Client: A tryptophan on one strand of my target, a CMP/dCMP-type deaminase domain-containing protein, meets several side chains of my 81-residue minibinder.

Target: MEYAELSDGDREVLQHAVDAAQRLYVQGIQEVGAAVRTATGRIFGGIHFETSTGFATVCGEIAAICCMVAAGQRDLHTIAAVWRDPDGRSYLLPPCGRCREVISDFNPAAWVIVSTSPNHWDAHAIDRPGKVRIGDLLPLKSHQLQAGPS

Starting binder: MSEEERKVAWYYDREYELVQDVKEQALADGLALSEEEAEEVVLEAIRQMVRDGRKLDSDYIYLVFMYYAKKEIARRAEARQ

In silico complex, binder last:
Amino acid sequence: MEYAELSDGDREVLQHAVDAAQRLYVQGIQEVGAAVRTATGRIFGGIHFETSTGFATVCGEIAAICCMVAAGQRDLHTIAAVWRDPDGRSYLLPPCGRCREVISDFNPAAWVIVSTSPNHWDAHAIDRPGKVRIGDLLPLKSHQLQAGPS
Amino acid sequence: MSEEERKVAWYYDREYELVQDVKEQALADGLALSEEEAEEVVLEAIRQMVRDGRKLDSDYIYLVFMYYAKKEIARRAEARQ
């Protein structure tokens, strides 16, 4: 997989996700912070939350996207998610399958910030960030719900 | 199946991979572990996950496991020095 280098705007999105995880942390309950940046440069953050059954758990990405939508924006450009461990260290977390579907439906050309670490034991290292297109994470998607402008 | 039985099953489905991951992480941290020692680290990490009430169906459970495994590796490395 080929990774693109982060722009300054991408680093700002990543920092926003880190900050969300730090500020809103509840161990075992709210551990994944996320942020989206719109094509016009606005940034919206969110925090994941666990539920008792698991299937109702809300990913940080979804929370951030909900904030973007609530502000009247749909032009998702870049997204990042970060897990905070109990000691406050941060790890880049690729989106789960559900979040890949949602991101792709908002923008099939969206950028997703991920770790470029080649080592499987350090595959989430936050000090080696890069970005990929959502299409690299959800190839050959059979259809899009919305092919909107962005 | 009880929660304890599910946690044990989670371990047995992944035992070889988790032990190798622990050995590799420890070696990267400067600590060579035998197979038996790495297995002890895996089991201790799982005990800590259970003690702290961690959900095994979390999308990021491997990162949680490695958090506890790395702490145990660090403890053993400090004791060795």

Consultant: That is the target's W83, which binder Y60, L63 and V64 lie against. The binder's first helix meets target H120 and W121, and its third reaches target D87. All structures here are computed, and each swap's effect is inferred from those predictions rather than measured.

Client: What about swapping the binder's D to E at position 59 and K to R at position 71?

Consultant: The mutant ranks about level, so the start remains the incumbent, the design each new mutant is made from. The longer E59 reaches target C96, while R71 loses the salt bridge to target D87. The effects may cancel, or both may be small.

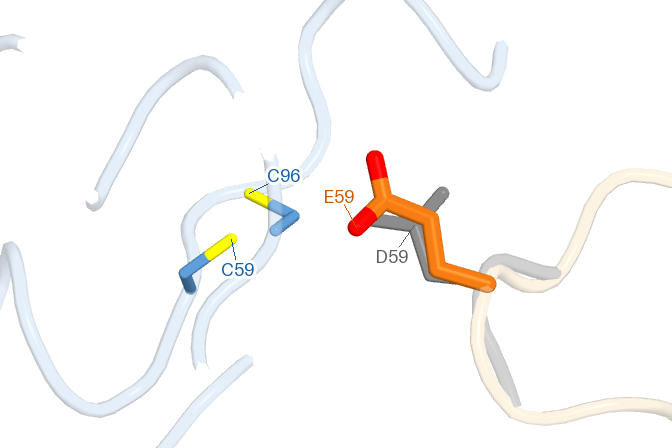
D to E at position 59 beside target C59 and C96, with the old side chain gray, the new orange and the target's residues blue. In every panel, a dashed line is a polar contact in that particular model; the description keeps to bonds found in a majority of the models.

Client: Q to K at position 25 and L to P at position 63?

Consultant: This is predicted to improve binding and becomes the incumbent. K25 keeps target W121 as its partner, and P63 keeps target W83 and H124. Binder D21 and D59 gain packing against target H120 and C96, respectively. Proline may suit the beginning of helix 3, but neither swap is isolated.

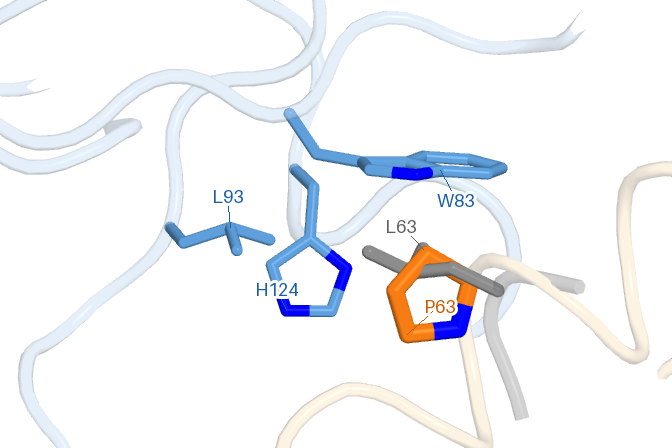
L to P at position 63, with target W83, L93 and H124.

Client: K to M at positions 25 and 71, with M to K at position 66?

Consultant: It scores below the incumbent. K66 gains a hydrogen bond to the backbone of target W121, and M25 still lies against that residue. Neutral M71 cannot form the salt bridge to target D87, though that loss is tolerated in the earlier R71 mutant.

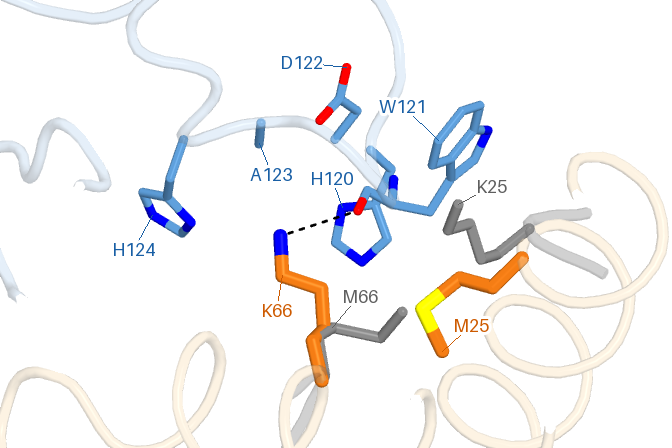
M to K at position 66 and K to M at position 25, with target H120 through H124.

Client: D to A at position 21 and Y to K at position 60?

Consultant: The predicted effect is negative. A21 loses the hydrogen bond to target H120. K60 forms salt bridges with target E31 and E50 but leaves V32 and H48, suggesting that charge pairing does not repay the lost contacts.

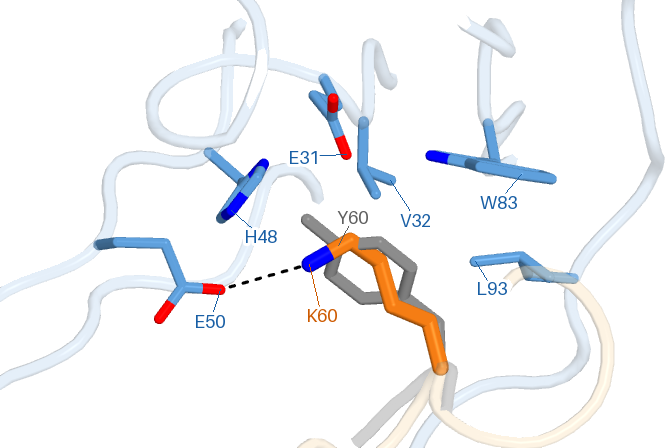
Y to K at position 60, with target E31, V32, H48 and E50.

Client: D to S at position 21, R to S at position 54 and Y to R at position 67?

Consultant: That ranks far lower. The original residues engage target H120, E31 and the D85 to D87 stretch, so separate footholds change together. The mutant cannot be placed reliably, leaving its new contacts unknown.

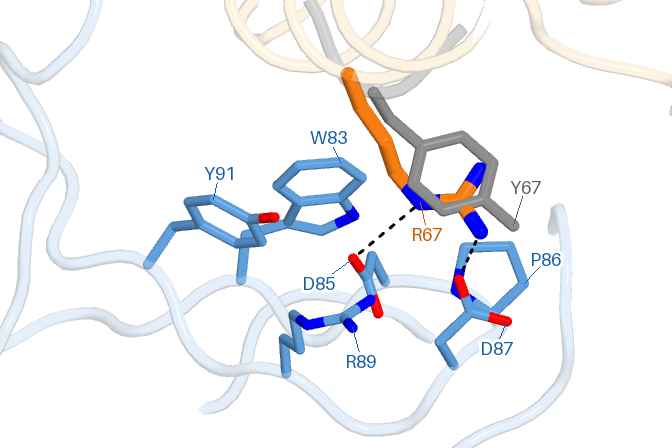
Y to R at position 67, with target D85, P86 and D87.

Client: D to W at position 21, E to S at position 24 and R to F at position 54?

Consultant: It is predicted to bind far worse. W21 rests on target W121, which S24 only grazes, and F54 on target Q27, G28 and E31. This packing apparently cannot replace the lost hydrogen bond to target H120 and salt bridges to target E31 and D87.

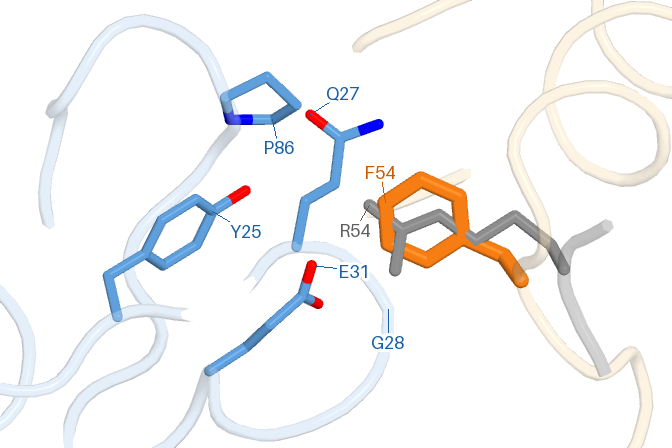
R to F at position 54, with target Q27, G28 and E31.

Client: E to K at position 24, R to Q at position 54 and K to R at position 71?

Consultant: These are predicted to impair binding. Q54 holds target E31 by a hydrogen bond instead of a salt bridge, and the bridges to target D87 and E50 go too. K24 finds no lasting partner. Weaker pairing with the target's acids is a plausible cause.

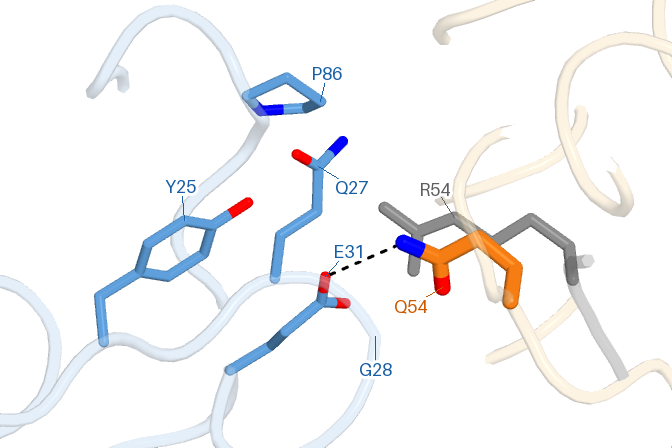
R to Q at position 54, with target Q27, G28 and E31.

Client: K to L at position 25, A to S at position 28 and Y to R at position 62?

Consultant: The ranking hardly moves, and the incumbent stays. L25 and S28 both keep contact with target W121, while R62 only skims target H120, where the tyrosine packs. This edge seems tolerant.

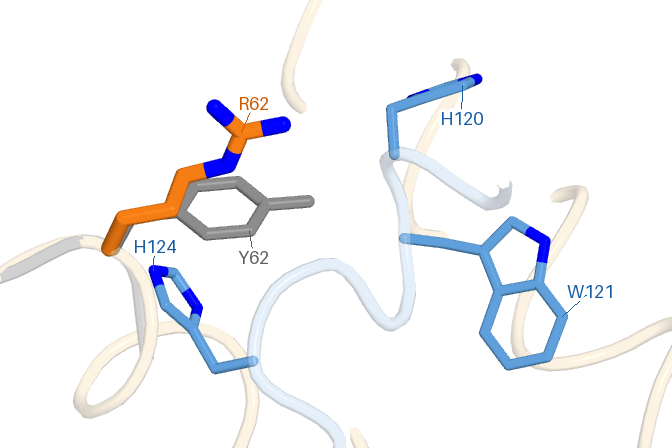
Y to R at position 62, with target H120, W121 and H124.

Client: E to A at position 24 and D to Y at position 59?

Consultant: The predicted effect is neutral, so neither is kept. Position 24 is peripheral either way. Y59 touches target C59 as well as C96, without evident benefit.

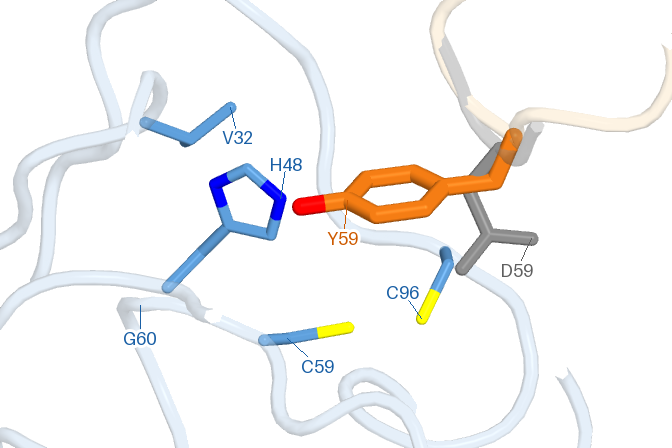
D to Y at position 59, with target C59 and C96.

Client: Y to W at position 60 and Y to T at position 67?

Consultant: This scores far below the incumbent. Y60 normally hydrogen bonds to target E31, and Y67 covers target D85, P86 and D87. No dependable arrangement emerges for the mutant, so contacts cannot show which swap is responsible.

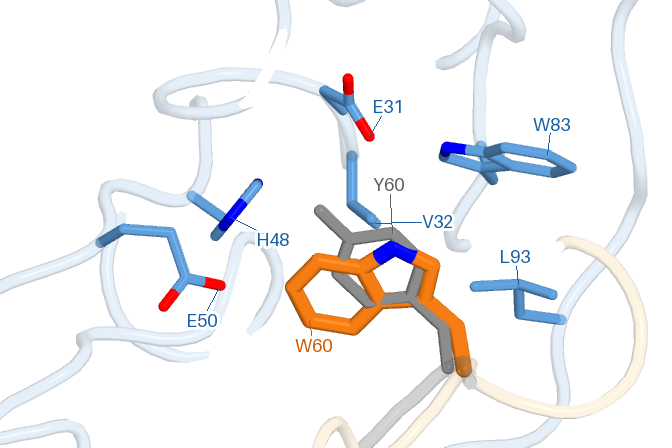
Y to W at position 60, with target E31, V32, H48 and W83.

Client: D to T at position 21, K to I at position 70 and K to P at position 71?

Consultant: It roughly ties with the incumbent, which stays. T21 packs against target H120 and W121 without the hydrogen bond, and neither I70 nor P71 holds the target. That bond and the salt bridge to target D87 both look dispensable here.

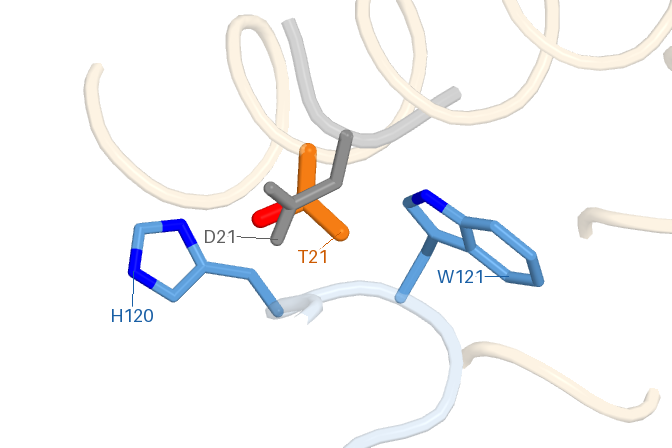
D to T at position 21, with target H120 and W121.

Client: A to G at position 28 and V to I at position 64?

Consultant: The pair ranks lower. G28 loses contact with target W121, and glycine may also loosen helix 1. I64 still meets target W83, though its extra bulk could contribute.

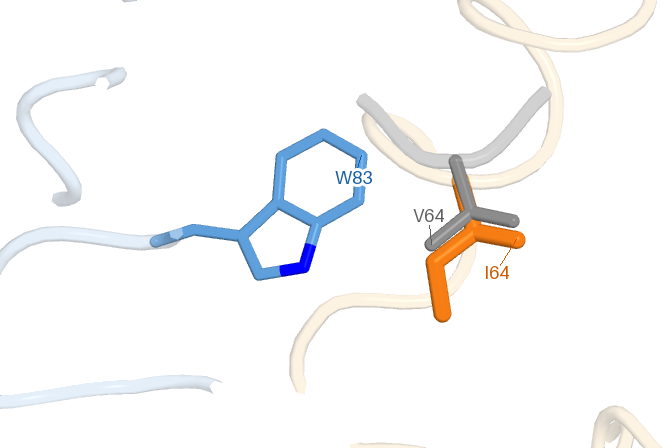
V to I at position 64, with target W83.

Client: Y to W at position 60, now with Y to H at position 62?

Consultant: Predicted binding is about unchanged, and the incumbent stays. W60 loses the hydrogen bond to target E31 but keeps V32, H48, W83 and L93, while H62 meets target H120 and W121. This points toward T67, alone or in combination, as the trouble in the earlier W60 mutant.

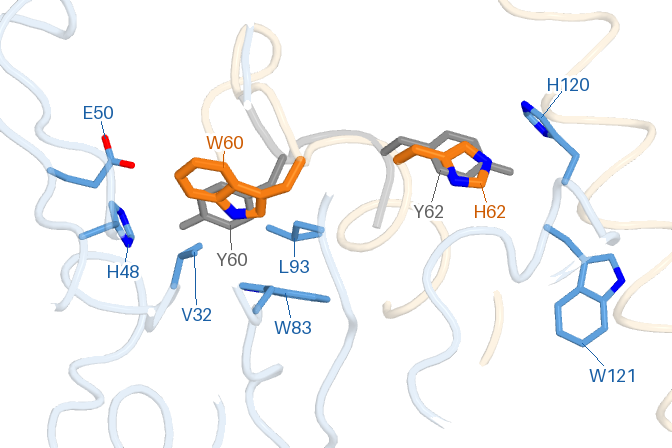
Y to W at position 60 and Y to H at position 62, with target H48, W83, H120 and W121.

Client: E to I at position 17, K to L at position 25 and V to K at position 64?

Consultant: The predicted effect is strongly negative. I17 and L25 only brush target H120 and W121. K64 puts a charge against target W83, and binder Y60 loses target E31, V32 and H48. Since L25 is tolerated earlier, I suspect K64 displaces Y60, though I17 may contribute.

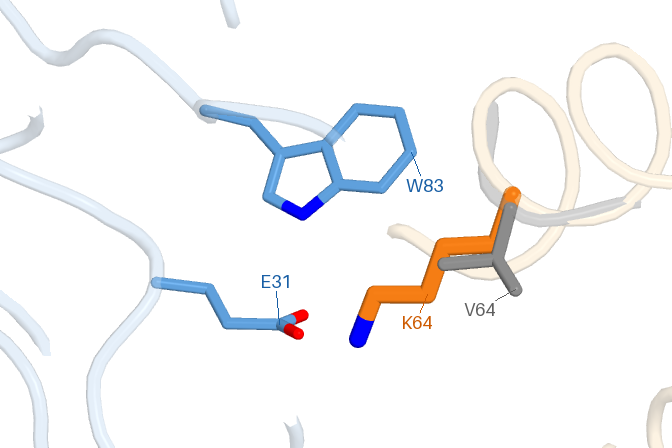
V to K at position 64, with target E31 and W83.

Client: Y to E at position 12, L to F at position 56 and D to N at position 57?

Consultant: This mutant scores above the incumbent and replaces it. None of these positions steadily touches the target before or after, so their contacts do not explain it. Binder Y60 gains packing against target E31, perhaps through a change in its loop.

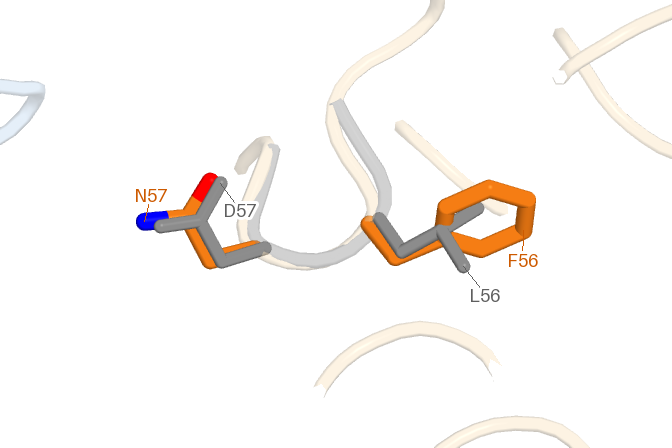
D to N at position 57 and L to F at position 56, with no target residue near enough to draw.

Client: K to H at position 25, P to I at position 63 and A to K at position 74?

Consultant: It is predicted to bind worse than the new incumbent. H25 adds a hydrogen bond to target W121, I63 adds target Y91 and L93, and K74 has no stable partner. However, binder A28 and Y62 come off target W121, which may outweigh those gains.

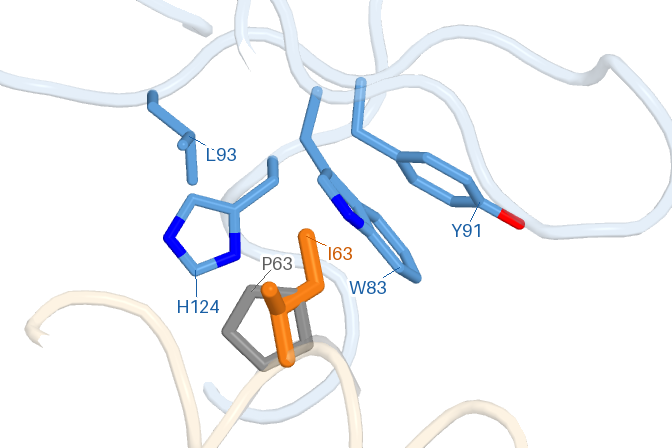
P to I at position 63, with target W83, Y91, L93 and H124.

Client: D to F at position 21, E to W at position 24 and A to L at position 28?

Consultant: That ranks lower. Both new rings lie against target W121, but binder positions 25, 28 and 62 lose it, and position 21 leaves target H120. The bulk may crowd out the existing fit.

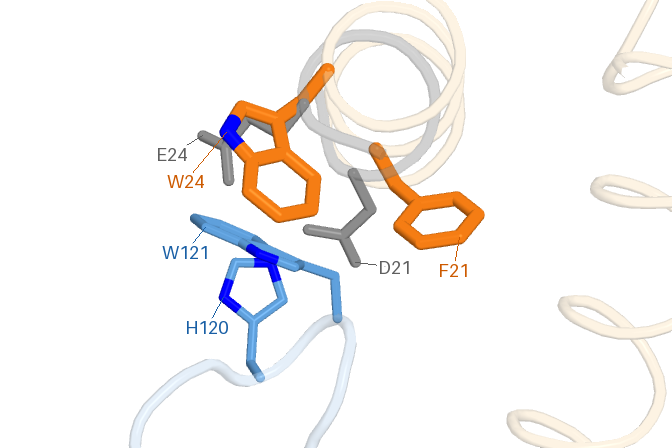
D to F at position 21 and E to W at position 24, with target H120 and W121.

Client: E to A at position 24 and D to Y at position 59, on this incumbent?

Consultant: Again it scores about the same and is not kept. A24 stays marginal, and Y59's added contact with target C59 brings no predicted advantage.

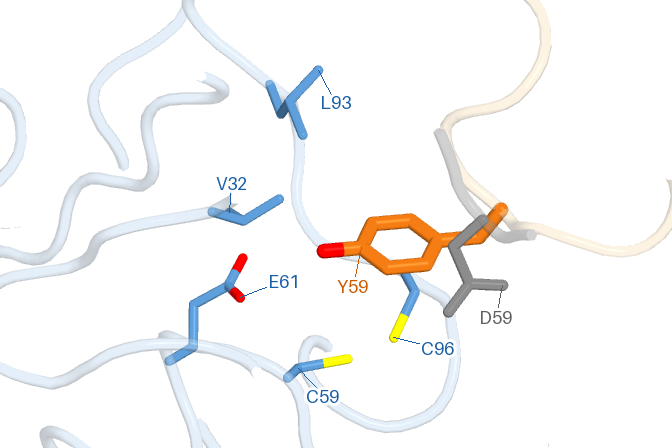
D to Y at position 59, with target C59, L93 and C96.

Client: D to K at position 21, Y to L at position 60 and P to K at position 63?

Consultant: These are predicted to impair binding greatly. L60 keeps target V32 and W83 but loses E31, H48 and L93. K21 leaves target H120, and K63 brings charge against target W83 and L93. Any of these could contribute.

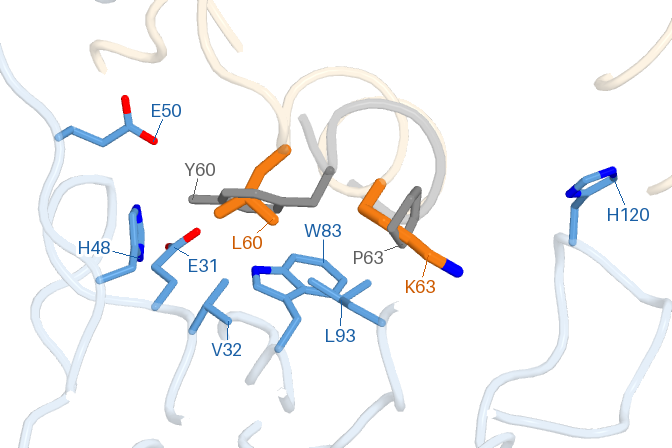
Y to L at position 60 and P to K at position 63, with target E31, H48, W83 and L93.

Client: Which design ranks highest overall?

Consultant: The incumbent carrying E12, K25, F56, N57 and P63, which ranks far above the start and has a confidently predicted interface: MSEEERKVAWYEDREYELVQDVKEKALADGLALSEEEAEEVVLEAIRQMVRDGRKFNSDYIYPVFMYYAKKEIARRAEARQ

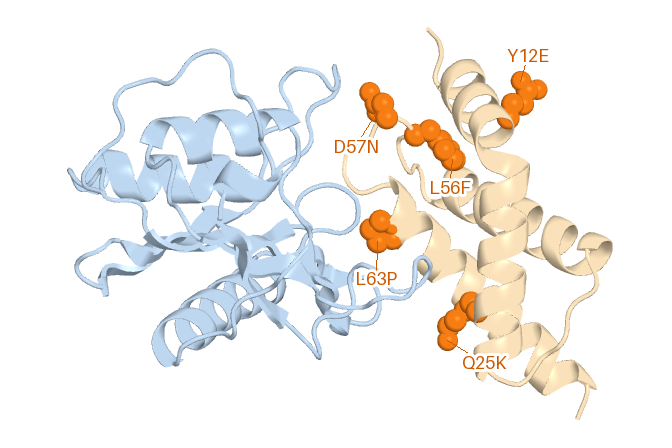
The whole final complex, with the target pale blue, the binder pale orange and side chains that differ from the start as orange spheres.

Client: So what does this target want from a binder?

Consultant: The predictions favor an aromatic ring at binder position 60, among target V32, H48, W83 and L93, with compact, nonpolar P63 and V64 against target W83. Around that core they favor R54 pairing with target E31, Y67 lying along target D85 to D87, and small side chains at 21 and 28 beside target H120 and W121. They also favor E12, F56 and N57 as a group, without steady target contact.

Binder positions 24, 59, 62 and 71 appear more forgiving. Because the swaps come in groups, the cautions are inferences: avoid lysine at 60, 63 or 64, bulky rings at 21, glycine or leucine at 28, and giving up R54 or Y67.